Engineer: This site on a plasmid stabilization protein mixes greasy side chains with charged ones. How does a nanobody cover the first kind without stranding the second away from water?

The target is: MSQVTIEYTETFSNSTDLAIMHLMRWNDELSVLDKVESTVDTFESAVNNNPLIYPVSPNLFDVAGISSIREANINGFKLLYEAEEQGEETLITALLLLGQKQSVKEQLTQHCLMYR

The starting binder is: QVQLVESGGGLVQPGGSLRLSCAASGFDDEYIIPILMGWFRQAPGQGLEAVAAIGGNNDNTYYADSVKGRFTISRDNSKNTLYLQMNSLRAEDTAVYYCAALVLITDPNPKLRTYWGQGTLVTVSS

The predicted pose of the binder on its target:
Amino acid sequence: MSQVTIEYTETFSNSTDLAIMHLMRWNDELSVLDKVESTVDTFESAVNNNPLIYPVSPNLFDVAGISSIREANINGFKLLYEAEEQGEETLITALLLLGQKQSVKEQLTQHCLMYR
Amino acid sequence: QVQLVESGGGLVQPGGSLRLSCAASGFDDEYIIPILMGWFRQAPGQGLEAVAAIGGNNDNTYYADSVKGRFTISRDNSKNTLYLQMNSLRAEDTAVYYCAALVLITDPNPKLRTYWGQGTLVTVSS
Repeated sequence: MSQVTIEYTETFSNSTDLAIMHLMRWNDELSVLDKVESTVDTFESAVNNNPLIYPVSPNLFDVAGISSIREANINGFKLLYEAEEQGEETLITALLLLGQKQSVKEQLTQHCLMYR
Repeated sequence: QVQLVESGGGLVQPGGSLRLSCAASGFDDEYIIPILMGWFRQAPGQGLEAVAAIGGNNDNTYYADSVKGRFTISRDNSKNTLYLQMNSLRAEDTAVYYCAALVLITDPNPKLRTYWGQGTLVTVSS
């Protein structure tokens, strides 16, 4: 029986906080939190059904040649994750949640500041 | 493991030039994949800001608006060294400059990690 386990990294949590704080400049708090929750719910439902449903991130492939990270574009967010199959189990690791306003390169550059 | 060491900072007059270097080591591990490398700075009493960045596997670059046309980031893979050429320096460029790398660590489980150098001081003053 195939089983999917979803884990969220510290970098996912931190990037989510940054994205929320940025969007709250232009939107009310409850609206932003609802959108993020809906994004995560949509992501979880989709990858539980098919861990590989979202494509390899063209942004991370372009920047770093990485082909193991996938990119889910949901509700105007980019959710970056890896799926690793381990026999009958699949581990989903969510690494980042990014907004749409600036390029992925710019957002990754700003994320370095969160880990000083 | 991964280490970043900056050099090339110093005192320079406005309008002058400096080249910063960042010697990188520890990236030959197959489980450590550089996503992005860059330069960041912190002026006295200010927060850190991004200055310039370059992709881990390509030469695509990013520059802060405040430095576009004056600063150039580059990388020499044969020496594992990142450079920041700073021209037309201004007093507001005075800061401690840090080299940083965002990497994907793939083993045992995937995670993102940022490594930072210790910084090099650039002072632009008469």

Analyst: Every structure and binding verdict here is a prediction from a modeled interface, not a measurement. Numbering runs sequentially along each chain, with no antibody scheme. Edits are always in the binder, and each mutant is compared with the baseline, the best design so far.

Engineer: Take L36N/N57L/T114M. In CDR1, L36 grazes target K105, L108 and T109. In CDR2, N57 shares a backbone hydrogen bond with target V63. In CDR3, T114 rests on target C112.

Analyst: This is predicted to impair binding severely. No reliable pose emerges, so the blame cannot be divided.

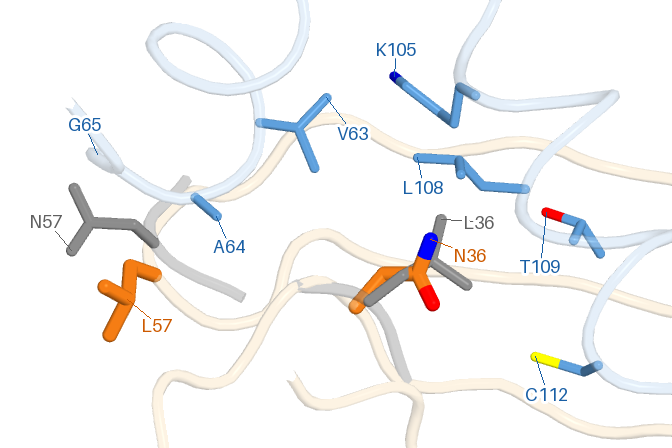
N57L and L36N laid onto the baseline pose near target V63, A64 and L108, with old side chains gray, new ones orange and target residues blue. Throughout, dashed lines are the polar contacts of just the one model drawn; the text counts only contacts that most of the models share.

Engineer: What about I35V/P108E/K111R? I35 in CDR1 lies against target A64 and I66. In CDR3, P108 has no steady partner and K111 brushes target L95.

Analyst: It is far inferior by the score, with no dependable pose. Valine may cover the hydrophobic patch less well, but that edit is not isolated.

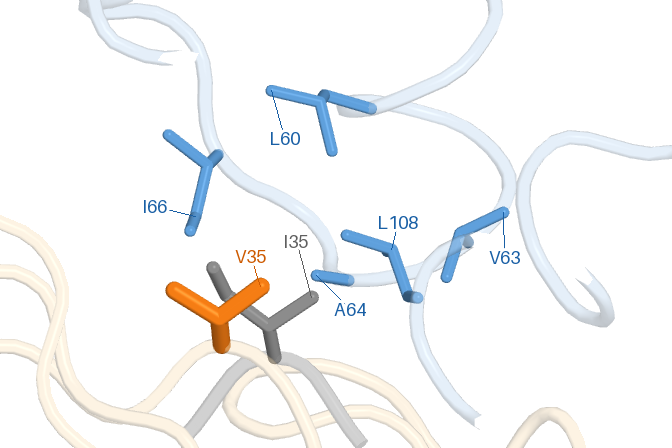
I35V beside target A64 and I66.

Engineer: And D59G/N60D/T61A/P108R? In CDR2, N60 hydrogen-bonds to target D62 and T61 skims target K105. Binder D59 and P108 hold nothing steadily.

Analyst: It is predicted to improve binding, and all four edits enter the baseline. Binder D60 now bonds through its backbone to target K105, which G59 and A61 graze, while R108 just reaches target E84. An acid near lysine and a base near glutamate plausibly match the local charges, though the credit is shared.

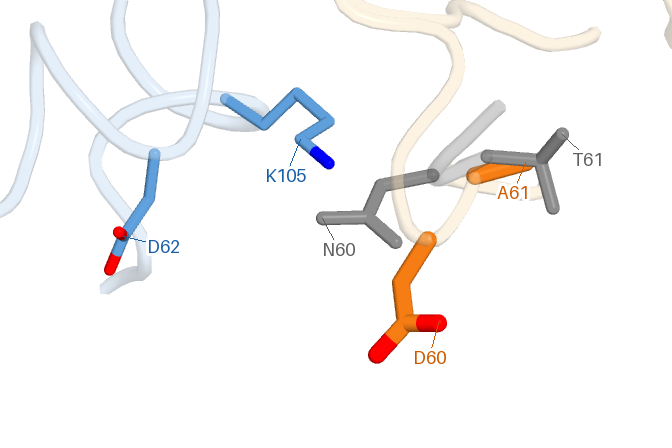
N60D and T61A with target D62 and K105.

Engineer: How does L36I/G55E/G56V/L104F fare? L36 now presses on target K105, L108 and T109. In CDR2, G55 brushes target V63 and G56 bonds to its backbone. L104 in CDR3 covers target I66 and I69.

Analyst: It is predicted to be very damaging. The pose is uncertain; perhaps the two glycine positions lack room for side chains.

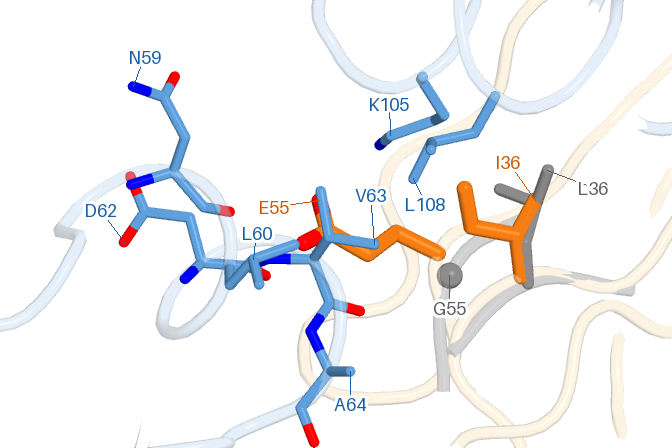
L36I and G55E laid onto the baseline pose near target V63, K105 and L108.

Engineer: Consider G59A/L102I/R108T/N109I. L102 in CDR3 meets target L108 and C112, while G59, R108 and N109 lightly touch target K105, E84 and E7, respectively.

Analyst: By the score, it is much inferior. I102 keeps the same partners and I109 gains target T93, but A59 and T108 lose their contacts. Removing the positive charge near target E84 may contribute.

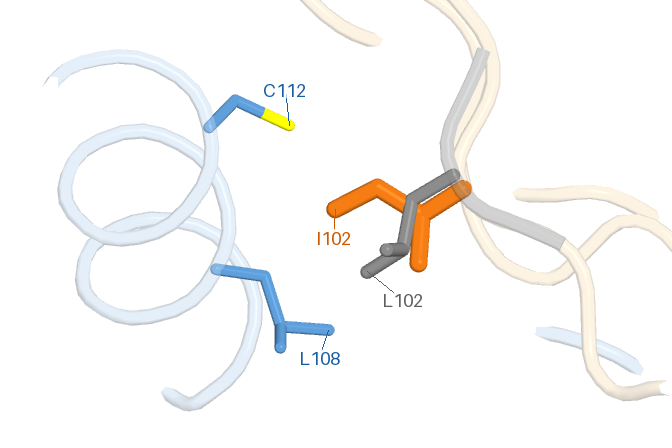
L102I against target L108 and C112.

Engineer: What of L36D/Y62F/L104F/P110I? L36 and L104 sit as before, Y62 in CDR2 leans on target E106 and T109, and P110 in CDR3 on target E82 and T93.

Analyst: Binding is predicted to be badly impaired. No trustworthy pose results. Burying aspartate against target L108 is one possible cost.

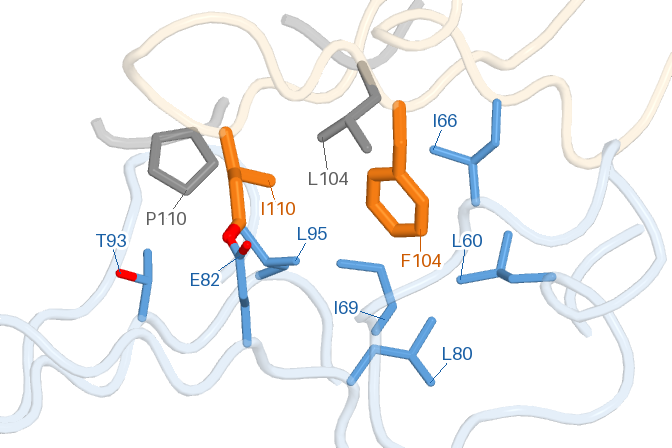
P110I and L104F near target I66, I69, E82 and T93.

Engineer: And G55L/G56A/N57D/L102G? G55 skims target V63 and K105, G56 and N57 bond to the backbone of target V63, and L102 covers target L108 and C112.

Analyst: This mutant is far inferior by the score and cannot be placed reliably. It may both crowd the backbone pairing and strip away hydrophobic cover.

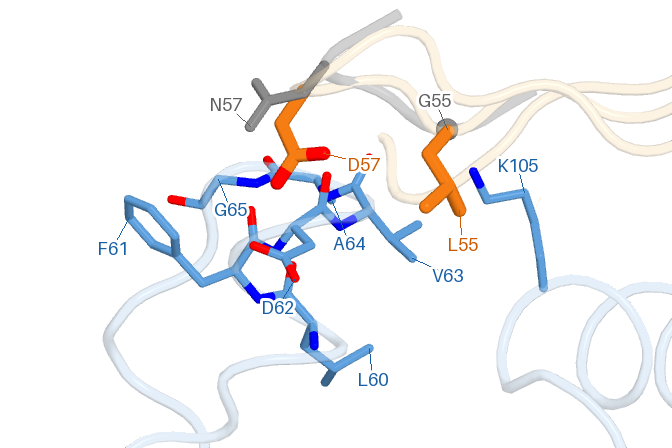
N57D and G55L laid onto the baseline pose near target D62, V63 and A64.

Engineer: How about I35Y/R108T/K111Y? I35 adjoins target A64 and I66, while R108 and K111 graze target E84 and L95.

Analyst: It is predicted to be highly damaging, leaving no credible pose. Tyrosine could be too bulky at position 35, and the charge near target E84 disappears too.

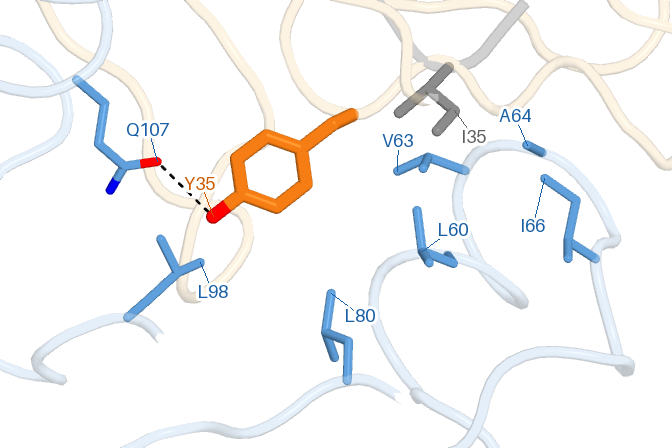
I35Y among target V63, A64 and I66.

Engineer: Take P34L/N109P/K111R. P34 in CDR1 brushes target A64, and N109 and K111 make similarly faint contact with target E7 and L95.

Analyst: It is superior by the score and becomes the baseline. L34 and R111 keep those light touches, and P109 has no steady partner. Elsewhere, binder N57 settles against target V63, and binder R108 forms a salt bridge with target E84. The benefit looks indirect, possibly from proline stiffening CDR3.

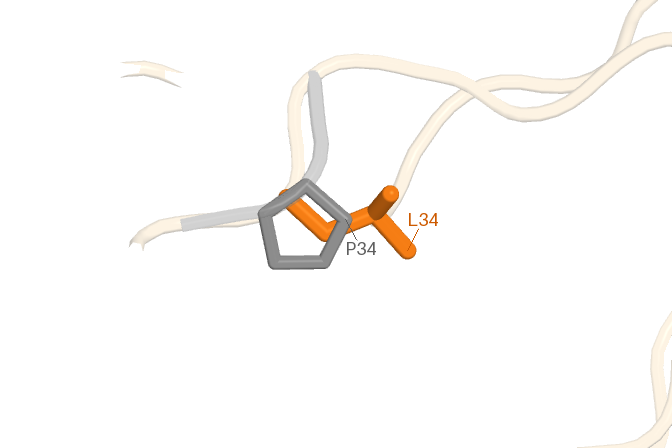
P34L, with no target residue near enough to draw.

Engineer: What about G56P/A61D/Y62W? G56 bonds to target V63, A61 skims target K105, and Y62 spans target K105, E106 and T109.

Analyst: It is predicted to impair binding greatly. D61 and W62 keep their partners, and P56 meets target A64. However, both backbone bonds to target V63 vanish, as does binder N57's bond to target F61. Proline has no amide hydrogen and restricts the backbone, making it the likeliest suspect.

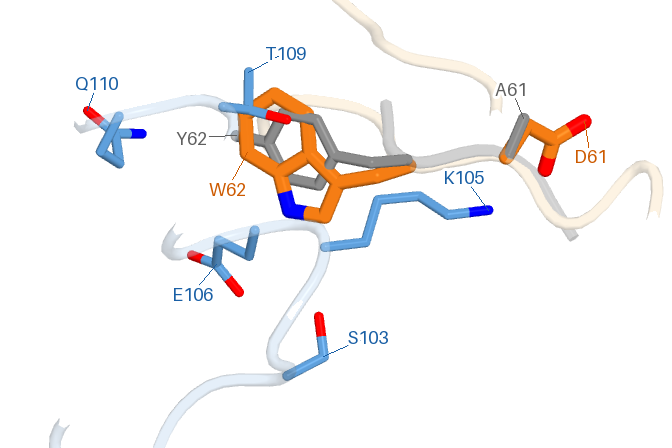
Y62W and A61D near target K105, E106 and T109.

Engineer: And D60N/R108Y/P109E? D60's backbone bonds to target K105, R108 pairs with target E84, and P109 has no lasting contact.

Analyst: The score rates it far inferior. Its pose is unresolved, but trading arginine for tyrosine and adding an acid probably suits the target's nearby glutamates poorly.

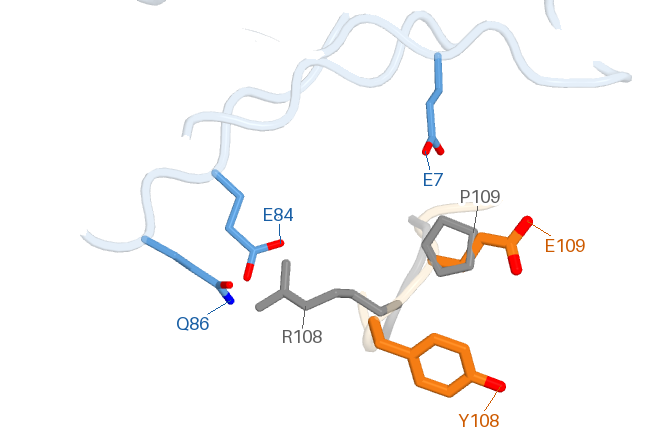
R108Y and P109E near target E7, E84 and Q86.

Engineer: What does L36F do alone? In this baseline, L36 rests on target L108.

Analyst: It is predicted to be very damaging. F36 reaches target L108 and T109, and binder I35 and N58 gain contacts. Yet binder F40 loses target C112, A53 loses target T109, and N57 loses its bond to target F61. The ring seems to displace its neighbors, suggesting a space fitted to leucine.

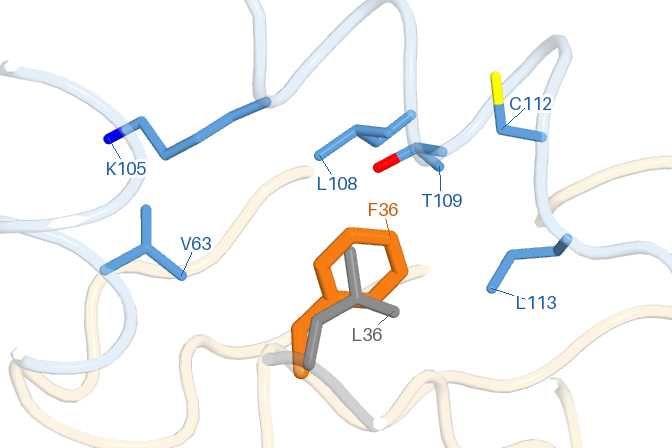
L36F beside target L108, T109 and C112.

Engineer: Consider I35V/A53I/T114R. I35 contacts target I66, A53 in CDR2 target T109, and T114 target C112.

Analyst: It is inferior by the score, though less drastically. V35 only grazes its surroundings, I53 meets target K105 and T109, and R114 reaches target L113 and bonds to the backbone of target Y115. Meanwhile, binder F40 loses target C112, and Y62 loses target K105 and E106. The added bulk may cost more packing than it supplies.

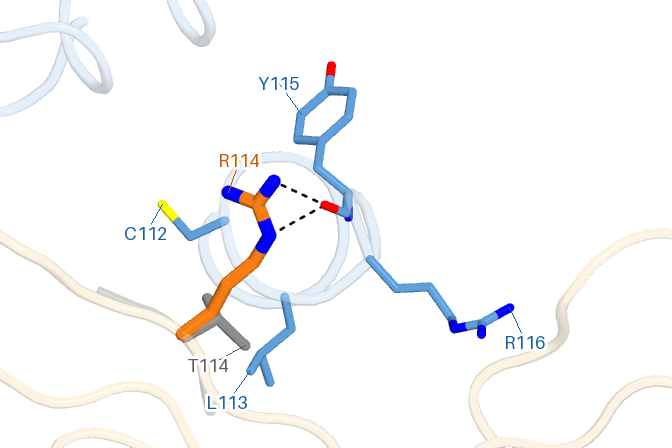
T114R near target C112, L113 and Y115.

Engineer: How does L36T/Y62N/R111I fare? L36 and Y62 lie along the target helix around L108 and T109, while R111 brushes target L95.

Analyst: It is predicted to impair binding sharply. The binder sits differently, with T36 on target V104 and L108, N62 on target S103 through K105, and I111 grazing target T11. Smaller polar side chains may fail to hold the earlier arrangement.

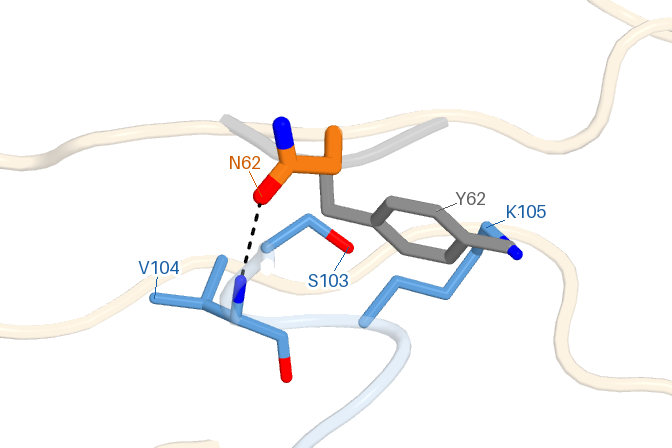
Y62N near target S103, V104 and K105, with the old binder laid onto the new pose.

Engineer: And R108N alone? That arginine makes the salt bridge with target E84.

Analyst: It is far inferior by the score. N108 finds no steady partner, the pose shifts, and binder L112 loses target T11. This isolates position 108, where a long, positive side chain apparently anchors CDR3.

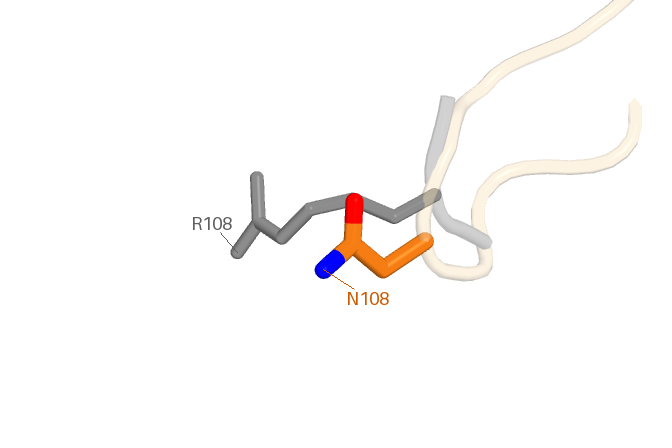
R108N with the old binder laid onto the new pose and no target residue near enough to draw.

Engineer: What about N58G in CDR2? N58 touches target D62 and V63 in the starting design, but nothing steadily in this baseline.

Analyst: It is predicted to be advantageous and joins the baseline. G58 has no steady partner either, so contacts do not explain the gain. Glycine might ease the turn beside the backbone pairing.

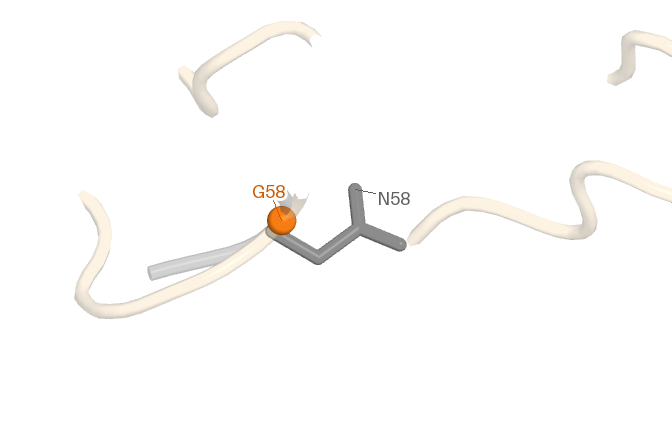
N58G, with no target residue near enough to draw.

Engineer: And I105E in CDR3? I105 also lacks a steady target contact.

Analyst: It is predicted to be severely damaging. E105 makes no lasting contact, so again the interface offers no explanation. The isoleucine may support the loop's own shape.

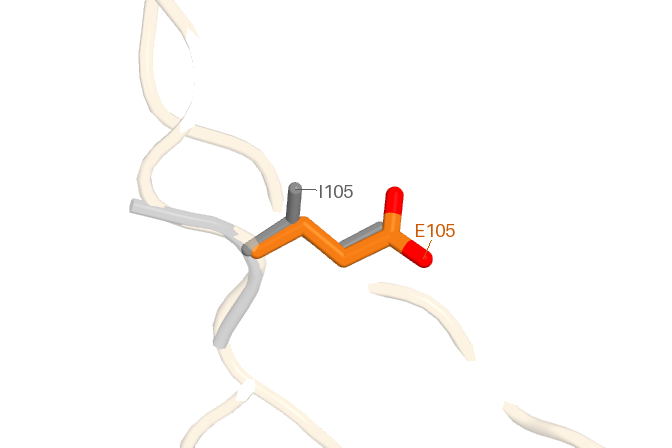
I105E, with no target residue near enough to draw.

Engineer: Which design is best overall?

Analyst: The one carrying P34L/N58G/D59G/N60D/T61A/P108R/N109P/K111R. It is far superior to the start by the score, with a confidently modeled interface.

Its sequence is: QVQLVESGGGLVQPGGSLRLSCAASGFDDEYIILILMGWFRQAPGQGLEAVAAIGGNGGDAYYADSVKGRFTISRDNSKNTLYLQMNSLRAEDTAVYYCAALVLITDRPPRLRTYWGQGTLVTVSS

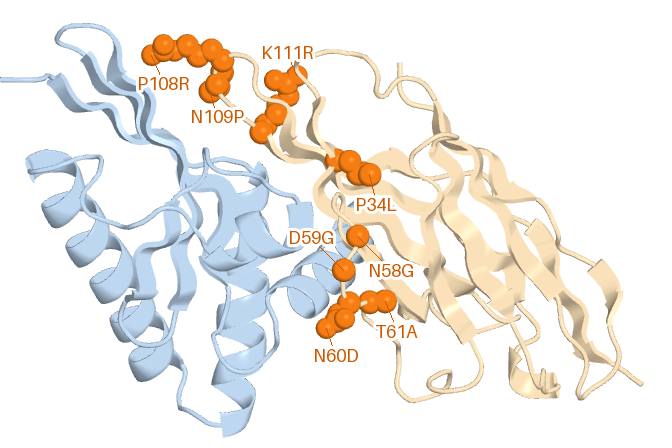
The whole final complex, with the target pale blue, the binder pale orange and side chains that differ from the start as orange spheres.

Engineer: So what does this target want from a binder?

Analyst: The predictions favor closely fitted hydrophobic cover. Binder I33, I35 and L104 gather around target I66, L36 and L102 meet target L108, and P110 and L112 cover the target strand from T93 to L96. Framework F40, L48, Y98 and W116, never edited here, hold the target stretch from T109 to R116, and binder Y62 lays its ring along the same helix.

On the polar side, they favor G56 and N57 pairing with the backbone of target V63, glycine at 58, D60 beside target K105, and arginine at 108 for target E84. Single edits argue against phenylalanine at binder position 36, glutamate at 105 and asparagine at 108. Combined edits suggest, less firmly, keeping I35 and leaving G55 and G56 without side chains.